# Mutating a minibinder against a bacterial zinc-finger protein

The binder covers a surface of loops, strands and an arginine-rich helix on its target, a transcription factor zinc-finger domain-containing protein from Gammaproteobacteria. All structures and binding outcomes here are computed, not measured.

Target sequence: MHCPQCKGYRLEPKLLEPDLLAASCKKCGGALLSLLNYRHWSEHHSAVHEVEKVEGLRVESGGDEVDDNHTAQLCPKCGRMMTKFRIGLENNNRIDLCSGCDEAWLDNGEWRLLKQLELHEKLPKIFTDEWQRNIRQQRQQQLVKSKYIALFGDEDFSKVDEFKNWLDQHPDKAEIKQYLIINYD

Starting design, 68 residues: DEYSESEENLLETLEEFLEEYSEEEFFELFVRSGGSIGLLRRLYRRAPPQHKEMVRRLIRRLRERERQ

This is the structural model for those sequences.
Amino acid sequence: MHCPQCKGYRLEPKLLEPDLLAASCKKCGGALLSLLNYRHWSEHHSAVHEVEKVEGLRVESGGDEVDDNHTAQLCPKCGRMMTKFRIGLENNNRIDLCSGCDEAWLDNGEWRLLKQLELHEKLPKIFTDEWQRNIRQQRQQQLVKSKYIALFGDEDFSKVDEFKNWLDQHPDKAEIKQYLIINYD
Amino acid sequence: DEYSESEENLLETLEEFLEEYSEEEFFELFVRSGGSIGLLRRLYRRAPPQHKEMVRRLIRRLRERERQ
């Protein structure tokens, strides 16, 4: 198997954890992880370290070279198109999945990021619609807020956001919105 | 609209492939990956103007292939 990102580089064995073998590129540090091997590993691991964290998509940047990369990716094993799934909120890190081979591609530092988020033992949750919906909604909210913070500044944005939260709960919100757009200037 | 998040991720991925691959390469990869005409129709609705004609041709080609 060859690295899908580094022309001329082969994938070499690498342990992500004791008894969790992946195929990794020495140039870019990306790794192909069999979800069959992952499931076997997680079953052996669950009796000793079973932690389930619910709530809050919390992301810390642990990768030094994590980048917003739009690179289309083919499965190193079968050559099919891989689908990208977001890990969390504070970066654009995405895991590629080949559903045909049940193989996942992790960019350099993404296994470490998963461990920091305590998601490495719950990897299948990342591929669920619920997880992806939550991320997309929160990212969209963050993007909108960032746009208006840049336009107004933090202080003025806070005033507007507080008013918006009040307005959203108001029984006459439609009428209040109509009044606000009237221009007597 | 009423798309699942898994399908939304797939459509975003396909858009990245449209930008990086030629029409011929995309068609072969899409067929190899088991893509459907329905998925291409959804891709067409999302595609920016520079790709809409290409996706329309892909739909036509896939329809013709499936008549075999």
């Amino acid at each position: 198997m060859h690295c899908p990102q580094c022309k001329g580089y082969r994938l070499e064995p690498k342990l992500l954890e004791p008894d969790l073998l992946a195929a990794s590129c020495k140039k870019c540090g990306g790794a192909l992880l069999s979800l069959l091997n992952y499931r076997h590993w997680s079953e052996h691991h669950s009796a000793v370290h079973e932690v389930e964290k619910v709530e809050g998509l919390r992301v810390e940047s642990g990768g030094d070279e994590v980048d917003d990369n739009h690179t289309a990716q083919l499965c190193p094993k079968c050559g099919r198109m891989m689908t990208k799934f977001r890990i969390g909120l504070e970066n654009n890190n995405r895991i590629d999945l080949c559903s045909g081979c049940d193989e996942a591609w992790l960019d350099n530092g993404e296994w470490r990021l998963l461990k920091q988020l305590e998601l490495h033992e719950k990897l299948p949750k990342i591929f669920t619609d619920e997880w992806q919906r939550n991320i997309r909604q929160q990212r969209q909210q963050q993007l909108v807020k960032s746009k208006y913070i840049a336009l107004f500044g933090d202080e003025d944005f806070s005033k507007v956001d507080e008013f918006k939260n009040w307005l959203d709960q108001h029984p006459d919100k439609a009428e209040i919105k109509q009044y606000l757009i009237i221009n007597y200037d | 609209d009423e798309y699942s998040e898994s399908e939304e991720n797939l459509l975003e991925t396909l858009e990245e492939f449209l930008e990086e691959y030629s029409e011929e390469e995309f068609f072969e990869l899409f067929v190899r990956s088991g893509g459907s005409i329905g998925l291409l129709r959804r891709l067409y609705r999302r595609a920016p103007p520079q790709h809409k004609e290409m996706v329309r041709r892909l739909i036509r080609r896939l329809r013709e292939r499936e008549r075999q």

The binder's first helix runs from the target's Asp129–Arg136 segment, past the strand carrying Thr83 and Lys84, to the loop around Ala72. Its second helix lies against target Leu74 and Gly79–Met81. Each trial is compared with the reference, the best design up to that point.

## Trial 1: E5D and E16M

E5D with E16M is predicted to bind better, and the pair enters the reference. The shorter Asp5 stops resting on target Asp129 and adds a salt bridge with Arg133 to the one with Arg136. Met16 gives up a salt bridge with target Arg94 but lies along His70, Thr71 and Ala72 as well as Lys84. This trial alone cannot apportion the gain.

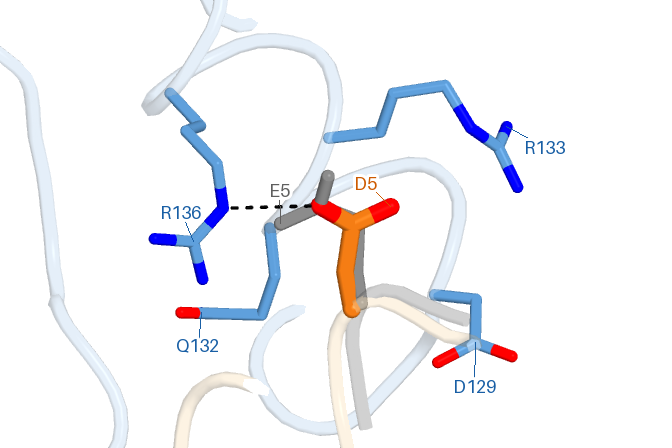
E5D beside target Asp129, Gln132, Arg133 and Arg136, with the old side chain gray, the new one orange and target residues blue. Here and below, any dashes link polar atoms that lie close in one sampled model; some don't hold up in repeat predictions, and the text doesn't count them.

## Trial 2: L29I and S33W

The calculation disfavors L29I with S33W. Ile29 still touches target Leu74 but no longer Met81, while Trp33 touches Met81 without serine's hydrogen bond to its backbone. Binder Phe26 also loses Met81, suggesting that the new shapes disturb the fit around this methionine.

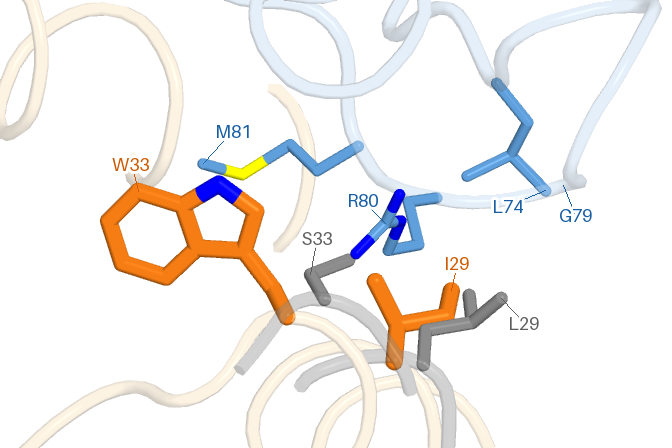
L29I and S33W near target Leu74, Gly79, Arg80 and Met81.

## Trial 3: E8Q

E8Q is predicted to be harmless, but offers no gain and is not kept. Glutamine rests against target Arg136 as glutamate does, so the negative charge appears dispensable here.

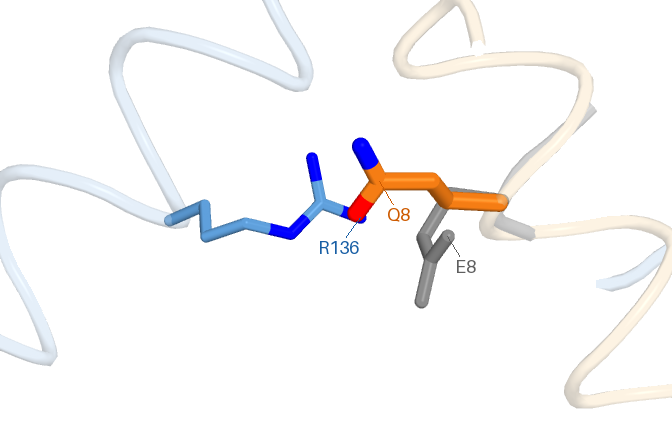
E8Q beside target Arg136.

## Trial 4: E12A

E12A is predicted to be harmful. In the reference, binder Glu12 forms salt bridges with target Arg86 and Arg136, whereas alanine makes no lasting contact. The lost charge pairing probably explains the cost.

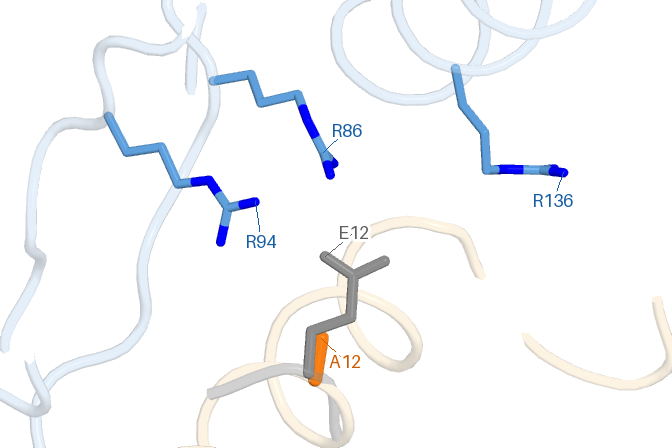
E12A with target Arg86, Arg94 and Arg136.

## Trial 5: D5E

The reversion D5E is predicted to bind worse. Glu5 keeps the salt bridges with target Arg133 and Arg136 and adds contact with Asp129, including a backbone hydrogen bond. Elsewhere, binder Arg32 loses a backbone hydrogen bond to target Arg80. These contacts give no clear cause, but with Met16 held constant, the comparison supports the shorter acid.

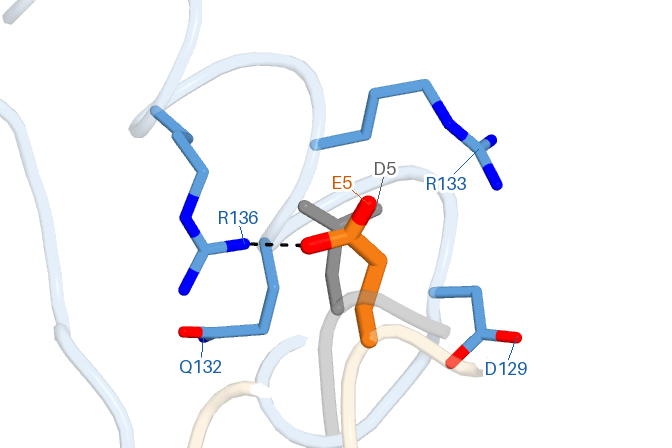
D5E among target Asp129, Gln132, Arg133 and Arg136.

## Trial 6: L10N and M16Q

Together, L10N and M16Q are strongly disfavored by the calculation. Asn10 hydrogen-bonds to target Thr83, which leucine only grazes. Gln16 bonds to the backbone of target His70 but gives up methionine's packing across His70–Ala72 and Lys84. The new bonds may not repay the lost packing and the cost of removing water from two amides, though neither mutation is tested alone.

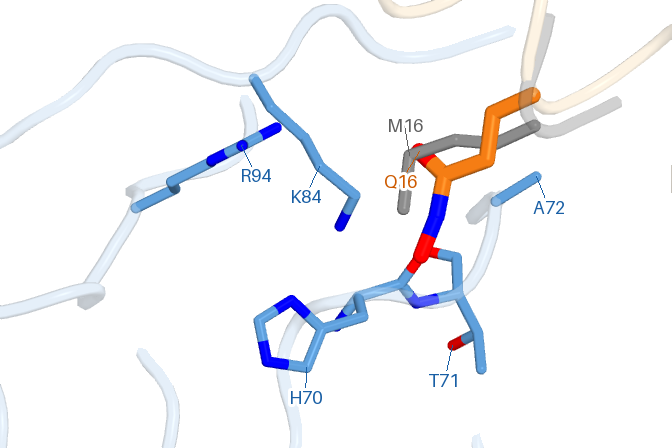
M16Q with target His70, Thr71, Ala72, Lys84 and Arg94.

## Trial 7: S6R

S6R leaves predicted binding about the same, so Ser6 stays. Arginine keeps the backbone hydrogen bond to target Asp129 and replaces serine's side-chain bond with packing against Phe85 and Asp129, forming no salt bridge. Binder Asp5 gains a backbone bond to Asp129 but also sits near its like charge. These gains and losses may cancel.

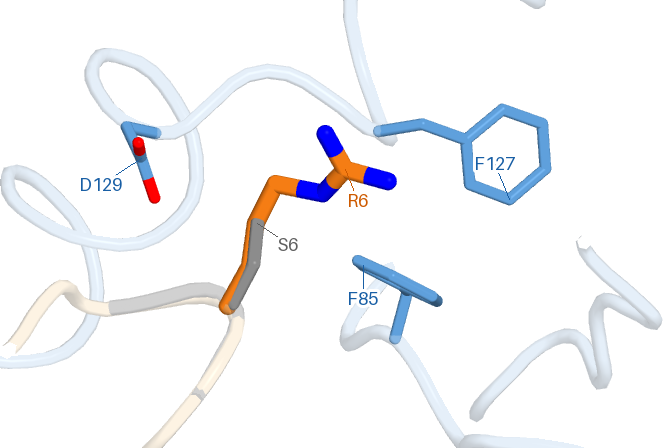
S6R near target Phe85, Phe127 and Asp129.

## Trial 8: F17H and R32E

The design carrying F17H and R32E is predicted to bind much worse. Binder Phe17 spans target Ala72, Gln73, Leu74 and Met81, and the smaller, more polar histidine loses Leu74. Glu32 keeps a backbone bond to target Arg80 but loses the packing there and the bond to Gly79. Binder Glu20 also loses its hydrogen bond to target Ala72. Either mutation could be responsible.

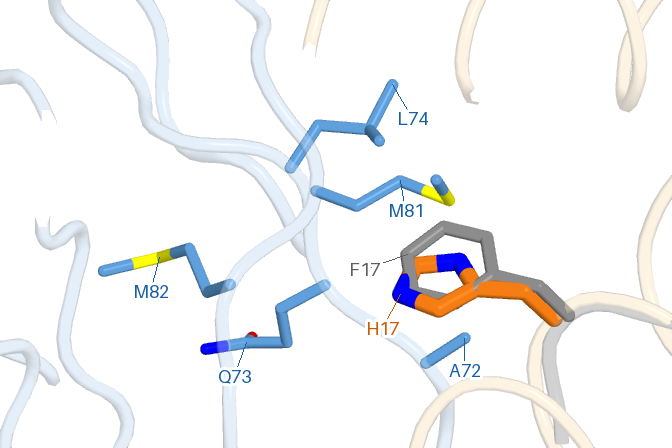
F17H with target Ala72, Gln73, Leu74, Met81 and Met82.

## Trial 9: F17S

F17S is predicted to be very harmful. Serine only brushes target Ala72 and Met81, leaving most of the ring's contacts unfilled, and binder Met16 and Ser33 lose packing against those two residues, respectively. This single mutation suggests that the large hydrophobic ring anchors the surrounding interface.

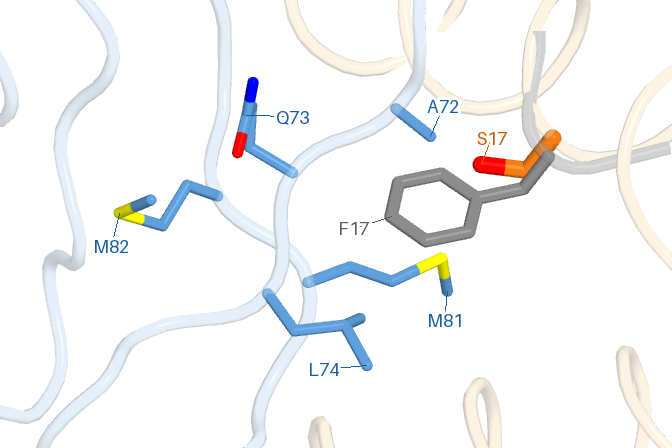
F17S facing target Ala72, Gln73, Leu74, Met81 and Met82.

## Trial 10: E8W

With E8W, the design is predicted to bind worse. Tryptophan leans on target Arg136, as glutamate and glutamine do, and finds no new partner. Further along the interface, binder Arg32 loses its hydrogen bond to target Gly79, but the local contacts do not explain the decline.

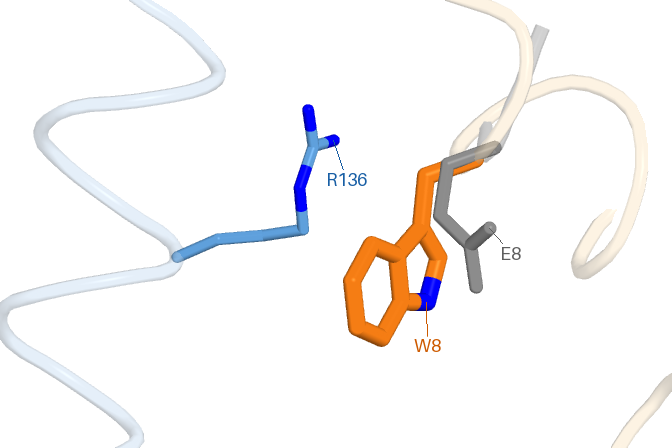
E8W beside target Arg136.

## Trial 11: E20Q and F30Y

The calculation favors E20Q with F30Y, and both join the reference. Gln20 retains glutamate's contacts with target Thr71 and Ala72 and adds a hydrogen bond to the His70 backbone, plausibly because an amide can donate as well as accept. Tyr30 settles against target Met81, which phenylalanine hardly reaches. Binder Tyr21 also takes over from Met16 in touching Ala72. The gain may come from either mutation or both.

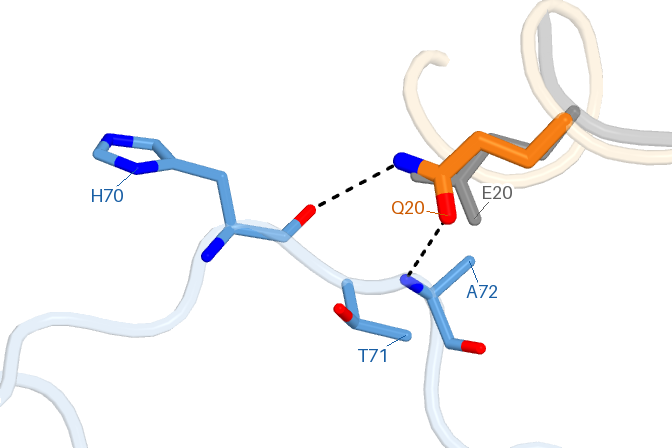
E20Q alongside target His70, Thr71 and Ala72.

## Trial 12: F17K and R32I

Combining F17K with R32I is predicted to be very harmful. The binder adopts a different pose, in which Lys17 forms a salt bridge with target Asp19, and Ile32 meets target Met1, Lys77 and Glu103 in place of Gly79. A charge at the hydrophobic site of Phe17 could plausibly upset the original arrangement, although R32I may contribute.

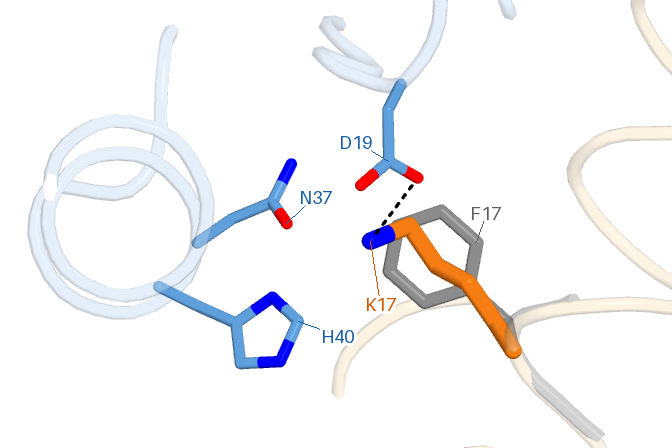
F17K with target Asp19, Asn37 and His40, with the old binder laid onto the new pose.

## Trial 13: Q20D

Q20D is disfavored by the calculation. Asp20 keeps the packing and hydrogen bond at target Ala72 but loses His70 and Thr71. Shorter and lacking an amide donor, it seems less able to span this loop.

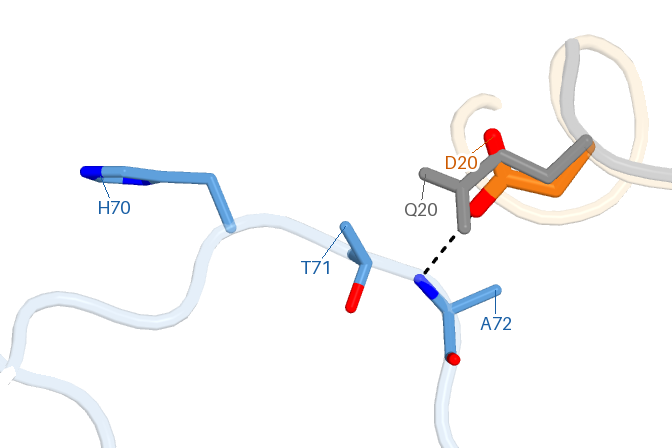
Q20D alongside target His70, Thr71 and Ala72.

## Trial 14: S6I

S6I is predicted to be helpful and is carried forward. Isoleucine gives up serine's side-chain hydrogen bond to target Asp129, keeps the backbone one, and nestles against Phe85, Thr128 and Asp129. Binder Asp5 and Asn9 gain hydrogen bonds to target Asp129 and Lys84, respectively. Since arginine also reaches Phe85 without benefit, the advantage may lie in a compact, nonpolar shape that engages Thr128 too.

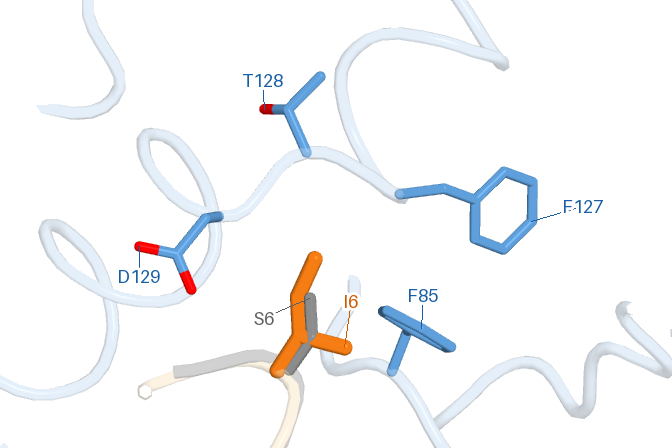
S6I near target Phe85, Phe127, Thr128 and Asp129.

## Trial 15: E64A

The calculation is indifferent to E64A, and the reference stands. Neither side chain at this position on the binder's fourth helix makes sustained contact with the target, which fits the neutral result.

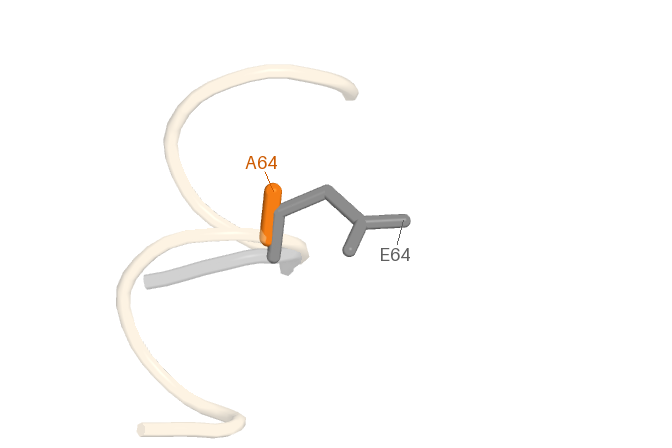
E64A, with no target residue close enough to be drawn.

## Trial 16: T13W and R32W

T13W with R32W is predicted to bind far worse. In the reference, binder Thr13 sits against target Thr83 and hydrogen-bonds to the Lys84 backbone, while binder Arg32 bonds to the backbone of target Gly79. The variant cannot be placed reliably, so its contacts are unknown. Crowding of the target strand by Trp13 is one possible cause, but the two mutations are not separated.

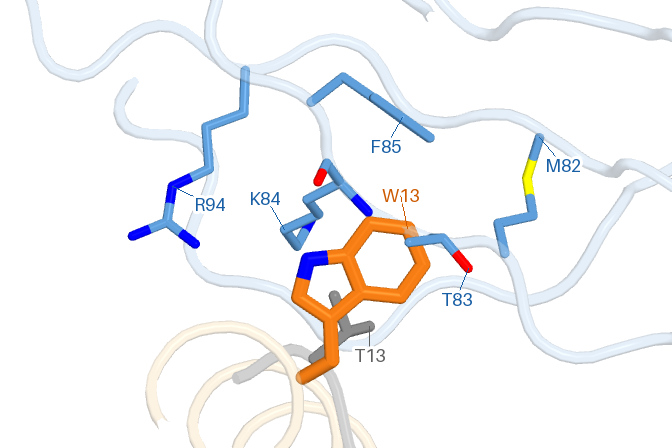
T13W near target Met82, Thr83, Lys84, Phe85 and Arg94, with the variant laid onto the earlier design's pose.

## The final design: E5D, S6I, E16M, E20Q and F30Y

The best design is the reference from trial 14. It is predicted to bind far better than the start, and its interface is modelled with confidence.

Final sequence: DEYSDIEENLLETLEMFLEQYSEEEFFELYVRSGGSIGLLRRLYRRAPPQHKEMVRRLIRRLRERERQ

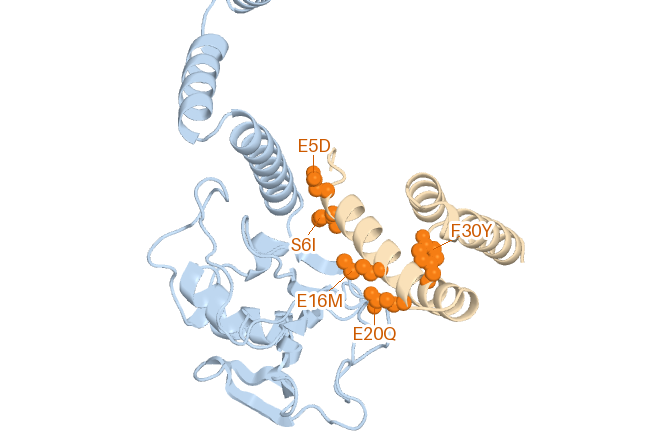
The final complex, with the target pale blue, the binder pale orange and side chains that differ from the start as orange spheres.

## What this target wants from a binder

The predictions favor hydrophobic cover over target Leu74 and Met81, centered on binder Phe17 and supported by Leu14, Phe26, Leu29 and Tyr30. They also favor nonpolar Ile6 against target Phe85 and Thr128. Facing the target's arginines, they prefer acids: the short Asp5 and the salt-bridging Glu12. Binder position 8 accepts glutamate or glutamine.

Along the target's His70–Ala72 loop, the favored design pairs packing by Met16 with hydrogen bonds from Gln20, although these residues, like Tyr30, arrive in double mutations. Binder Asn9, Thr13, Arg32 and Ser33 supply further hydrogen bonds to the target backbone.

The calculation argues against a small polar residue at binder position 17, alanine at 12, aspartate at 20 and tryptophan at 8. Paired mutations also warn, less specifically, against amides at 10 and 16, histidine or lysine at 17, and tryptophan in place of the backbone-bonding residues at 13, 32 and 33.